# Reading a nanobody interface against an acylphosphatase

The target was an acylphosphatase from Raineyella: MTDTSLEELHAVVHGHVQGVGFRFWTERQAAQLGLVGWVANRSNGTVEILAQGTHEQVVELLRKLKSPMTPGAVEFLDREIRTPTQRYHSFDISY

The starting binder was a 125-residue nanobody: QVQLVESGGGSVQAGGSLRLSCAASGSTAGIDAFGWFRQAPGKEREGVAALDLSDGTPYYANSVKGRFTVSLDNAKNTVYLQMNSLKPEDTALYYCAAFEYDDDDTIRVRFKGYWGQGTQVTVSA

The site spanned a target helix carrying Arg63 and Lys66, a loop with Pro68 and Met69, and a strand from Val74 to Arg79. The nanobody's CDR3 paired with that strand, backbone to backbone, while CDR1 and CDR2 met the loop and helix. Numbering runs sequentially along each chain, not by an antibody scheme.

No experiment was done: all structures and binding outcomes here are computational predictions, not measurements. Each candidate was built on, and compared with, the best design so far, the baseline.

## 1. Y59G/I107M/R108Y

With Y59G/I107M/R108Y, the modelled interaction got weaker. The binder's Tyr59 had rested against the target's Met69, while its Ile107 and Arg108 met Asp78, the arginine through a salt bridge. The candidate could not be placed reliably on the target, so its contacts offered no explanation.

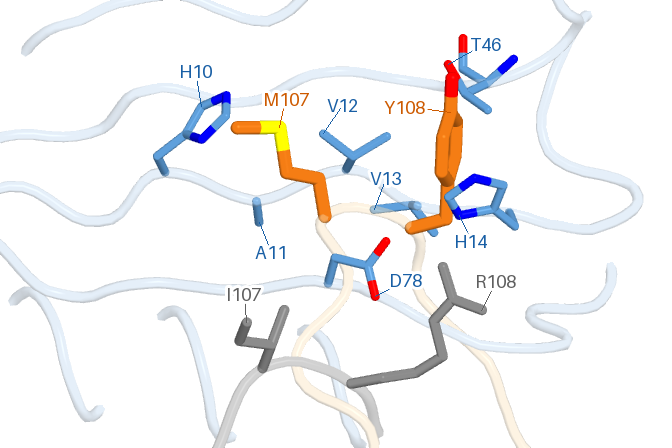
I107M/R108Y laid onto the earlier pose near target Asp78, with old side chains gray, new ones orange and target residues blue. In every panel, a dashed line is a polar contact in that particular model; some don't hold up in repeat predictions, and the text doesn't count them.

## 2. A33F

A33F, in CDR1, strengthened the modelled interaction. Alanine had touched only the target's Pro68; phenylalanine reached Ser67 too, and the binder's Thr57 gained a hydrogen bond to Arg63. The ring probably covered loop surface that a methyl group left open. This became the baseline.

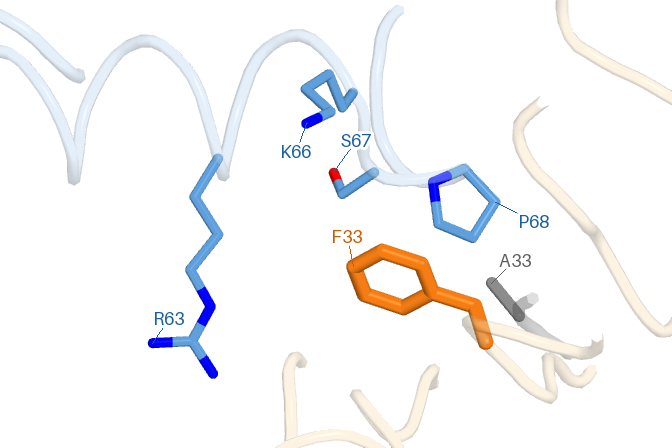
A33F beside target Lys66, Ser67 and Pro68.

## 3. Y101V/V109I

Two CDR3 changes, Y101V/V109I, made the modelled interaction much stronger. Valine gave up the tyrosine's hydrogen bonds to the backbone of the target's Lys66 and Ser67, only grazing Lys66. Isoleucine kept the old contacts with Lys66, Leu77 and Arg79, and the binder's Tyr59 reached Ser67. An extra carbon at 109 may have improved the fit, but the contacts hardly explained so large a gain. Both changes were kept.

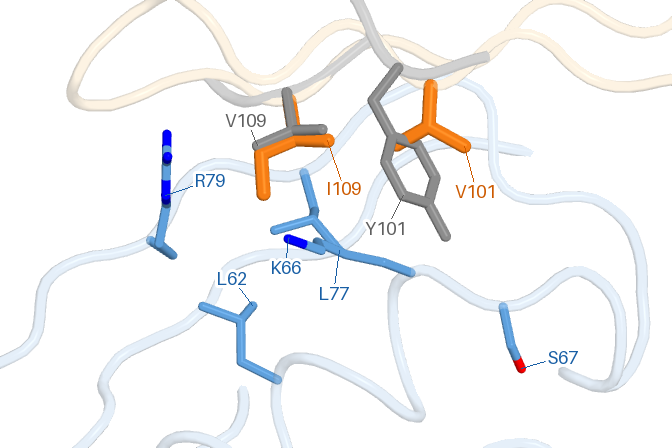
Y101V/V109I with target Leu62, Lys66, Ser67, Leu77 and Arg79.

## 4. V101D/I107D

The modelled interaction got much weaker with V101D/I107D. Asp101 formed a salt bridge with the target's Lys66, but Asp107 lost isoleucine's contact with Asp78 and a hydrogen bond to Arg79. Adding acids to an already acidic CDR3, one of them near Asp78, may have cost more than the bridge returned.

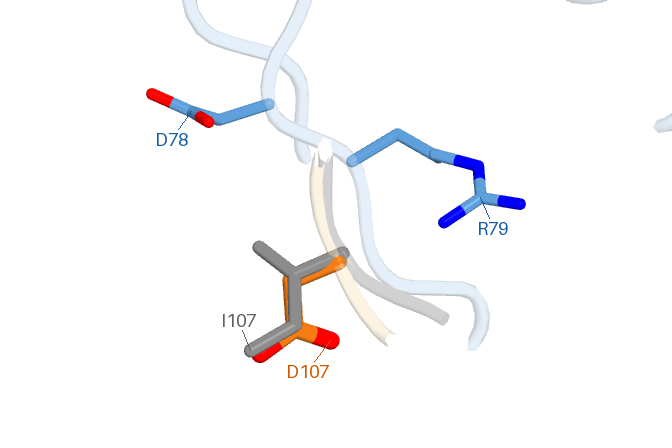
I107D beside target Asp78 and Arg79.

## 5. Y59R/I107S

Y59R/I107S weakened the modelled interaction. In CDR2, Tyr59 had hydrogen-bonded to the target's Arg63 and lain against Ser67 and Met69; arginine instead brought positive charge close to Arg63. Ser107 kept the backbone bonds to Arg79 but no longer covered Asp78. Either the repulsion or the lost packing could have been responsible.

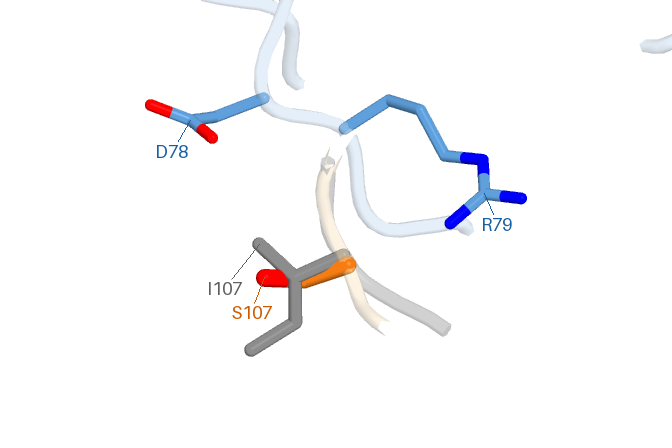
I107S beside target Asp78 and Arg79.

## 6. F34Y/T57A/I107Y

F34Y/T57A/I107Y left the modelled interaction about the same. Binder positions 34 and 57 had no persistent target contact before or after. Tyr107 lay against Arg79 as well as Asp78, suggesting room for a ring there, but the baseline stood.

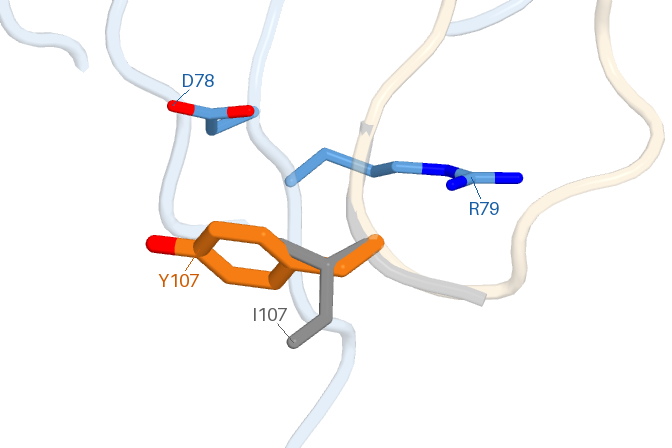
I107Y beside target Asp78 and Arg79.

## 7. F99L/I107Y/F111I

With F99L/I107Y/F111I, the modelled interaction got stronger. Leu99 touched the target's Ser67 in addition to Pro68, and Tyr107 again covered Asp78 and Arg79. Ile111 covered less of the strand than phenylalanine, but held Lys66, Val74 and the backbone bond to Glu75. In CDR2, Asp52 settled against Arg63 and Tyr59 hydrogen-bonded to Glu60, while framework Phe37 left Pro68.

Smaller side chains at 99 and 111 may have let the binder seat differently, though no single change could be credited. All three entered the baseline.

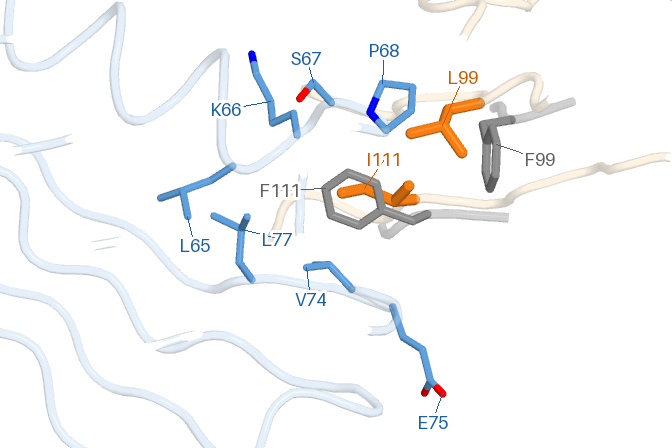
F99L/F111I with target Lys66, Ser67, Pro68, Val74 and Glu75.

## 8. R108S/R110E

R108S/R110E made the modelled interaction much weaker. Ser108 replaced the salt bridge to the target's Asp78 with a hydrogen bond. Glu110 leaned on Phe76, which arginine had only brushed. Removing two positive charges and adding a negative one probably suited a strand bearing Glu75 and Asp78 poorly.

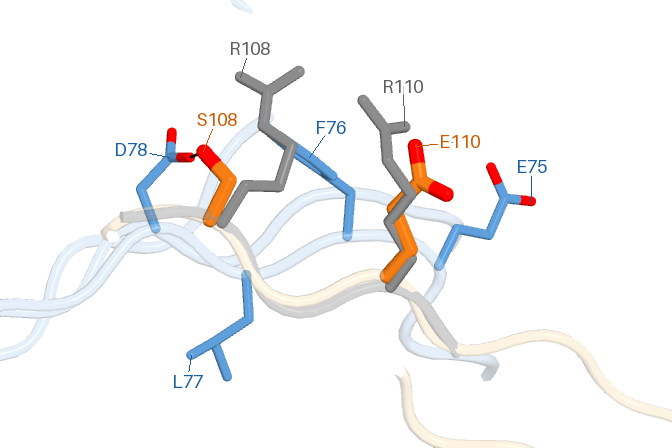
R108S/R110E along target Glu75, Phe76, Leu77 and Asp78.

## 9. I109F

The modelled interaction weakened sharply with I109F. Isoleucine had by now nestled among the target's Leu62, Lys66, Leu77 and Arg79, between helix and strand. Phenylalanine traded Leu62 and Arg79 for Leu65, and CDR2 lost packing against Arg63 and Met69. The ring was probably too bulky for this groove and shifted the binder.

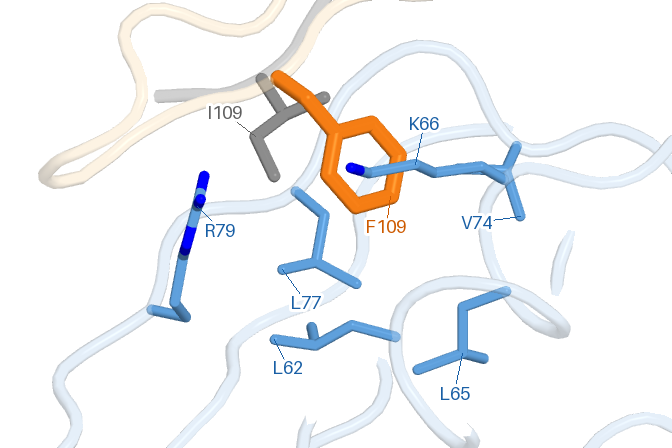
I109F among target Leu62, Leu65, Lys66, Leu77 and Arg79.

## 10. L99S/R108Y

L99S/R108Y gave a weaker modelled interaction. Serine scarcely reached the target's Pro68, where leucine had covered both it and Ser67. Tyr108 touched Asp78 but lost the salt bridge and the contact with Phe76. A new bridge from the binder's Asp104 to Arg79 apparently did not compensate.

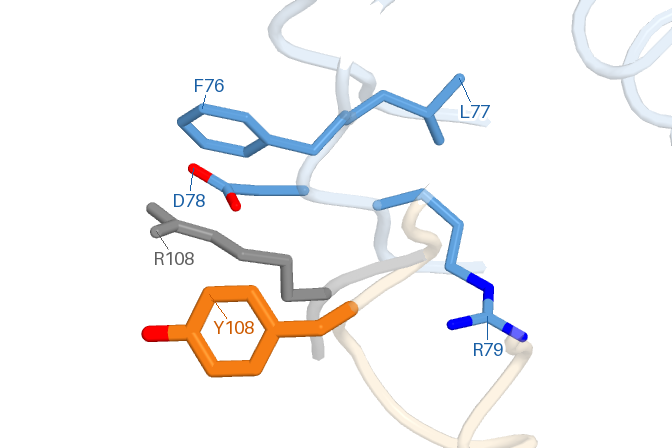
R108Y near target Phe76, Asp78 and Arg79.

## 11. I111L

I111L left the modelled interaction much weaker. Leucine kept the contact with the target's Lys66 and the backbone bond to Glu75, but leaned on Glu75 instead of Val74. These side chains are isomers, so shape was the likely cause: isoleucine branches nearer the backbone, which suits a strand and apparently fitted against Val74.

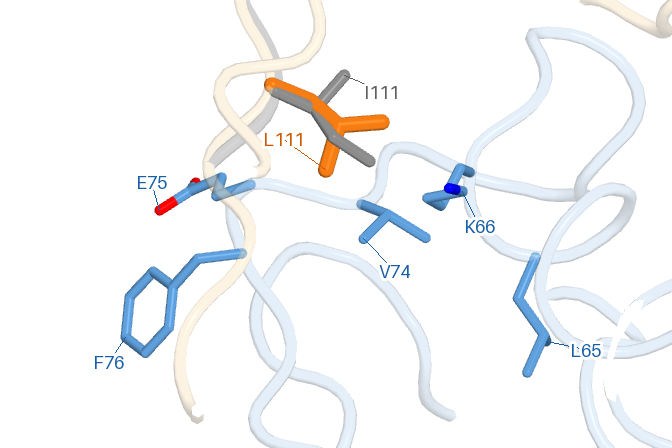
I111L near target Lys66, Val74 and Glu75.

## 12. R108L/R110Y

Under R108L/R110Y, the modelled interaction became far weaker. Leu108 still touched the target's Phe76 but could not pair with Asp78, and the binder's Tyr107 slipped off Asp78 too. Tyr110, like arginine, only skimmed Glu75 and Phe76. Lost charge pairing was again a plausible cause, although position 108 was never changed alone.

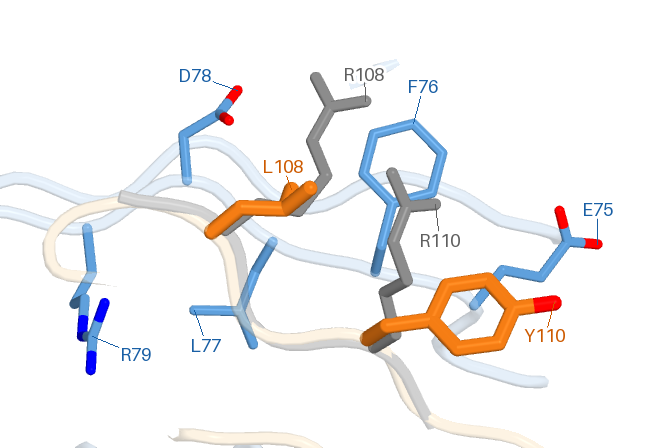
R108L/R110Y along target Glu75, Phe76 and Asp78.

## 13. A50I

A50I, in CDR2, weakened the modelled interaction. Alanine had fitted against the target's Pro68 and Met69; isoleucine held only Pro68. The binder's Phe33 also lost Lys66 and Ser67, so the added bulk probably pushed its neighbours away from the loop.

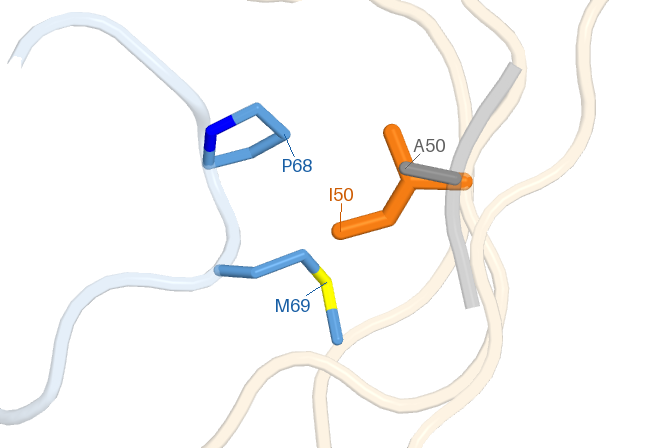
A50I beside target Pro68 and Met69, with the old binder laid onto the new pose.

## 14. D52E/Y107R

The modelled interaction was much weaker with D52E/Y107R. Glu52 retained the salt bridge to the target's Arg63 but not aspartate's close packing. Arg107 gained a bridge to Glu80 while ceasing to lie against Arg79, and the binder's Tyr59 lost Glu60 and Lys64. This candidate could not separate the two changes.

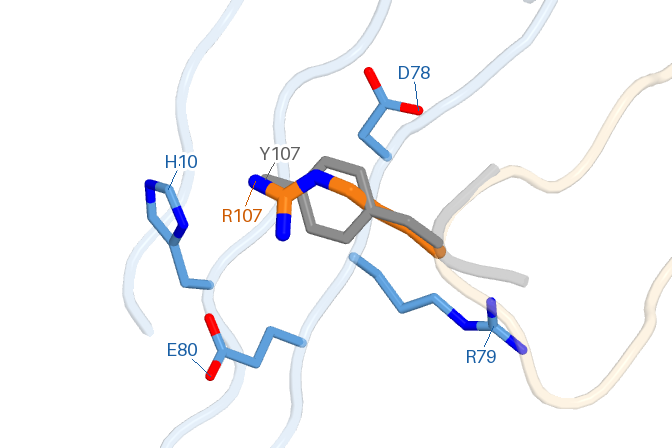
Y107R near target Asp78, Arg79 and Glu80.

## 15. D52E

D52E by itself also made the modelled interaction much weaker, so it could have accounted for the previous loss. The bridge to the target's Arg63 survived, but the snug contact went, as did contacts from the binder's Phe33, Ala50 and Thr57. One extra methylene seemed enough to unsettle the surrounding fit.

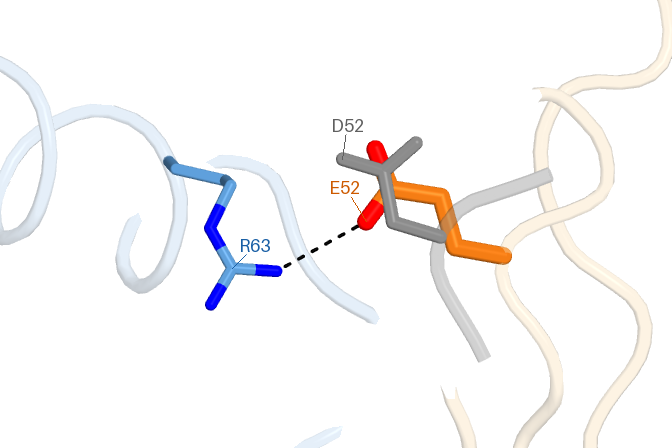
D52E beside target Arg63.

## 16. L99F/Y107W

L99F/Y107W produced a weaker modelled interaction. Phe99 kept the target's Pro68 but lost Ser67. Trp107 kept Asp78 but gave up its packing against Arg79 and a hydrogen bond to it. Both larger side chains reached less of the target, suggesting a poorer fit.

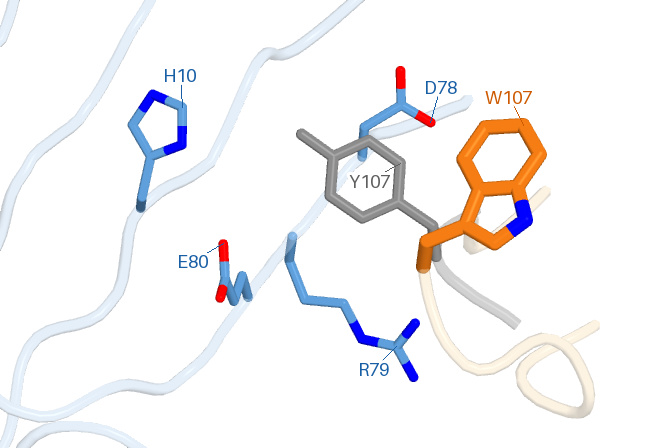
Y107W near target Asp78, Arg79 and Glu80.

## What this target wants

The best design was candidate 7, carrying A33F/F99L/Y101V/I107Y/V109I/F111I. Its modelled interaction was much stronger than the starting nanobody's, and its interface was confidently predicted.

Its sequence was: QVQLVESGGGSVQAGGSLRLSCAASGSTAGIDFFGWFRQAPGKEREGVAALDLSDGTPYYANSVKGRFTVSLDNAKNTVYLQMNSLKPEDTALYYCAALEVDDDDTYRIRIKGYWGQGTQVTVSA

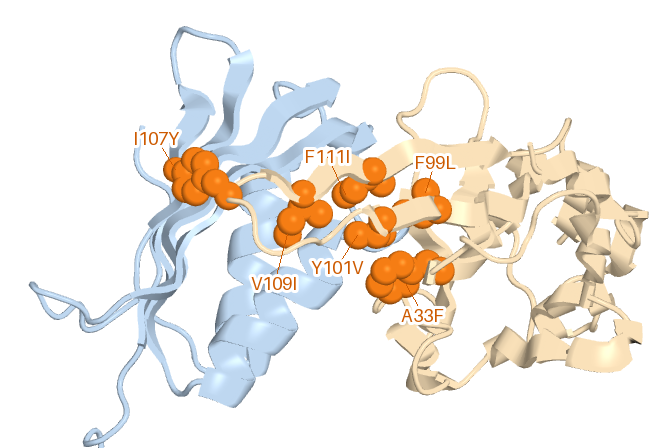
The final complex, target pale blue and binder pale orange, with side chains that differ from the start as orange spheres.

The predictions favored a CDR3 paired with the target's strand through binder positions 107, 109 and 111. Isoleucine suited both 109, between Leu62 and Leu77, and 111, against Val74. Facing Asp78, tyrosine fitted at 107 and arginine was favored at 108, though only on evidence from combined changes.

Around the target's Pro68, the predictions favored a ring at binder position 33, a small residue at 50 and, less certainly, leucine at 99. The target's Arg63 was served by the short acid Asp52, alongside Asp55 and Tyr59, while Lys66 met the binder's Val101 and Asp103.

The predictions argued against extra bulk at 50, a ring at 109, leucine at 111 and a longer acid at 52. More tentatively, they disfavored positive charge at 59, an acid at 107 and removing the arginines at 108 and 110. New salt bridges appeared in several candidates with weaker predicted binding, so a close fit seemed to matter more than another charge pair.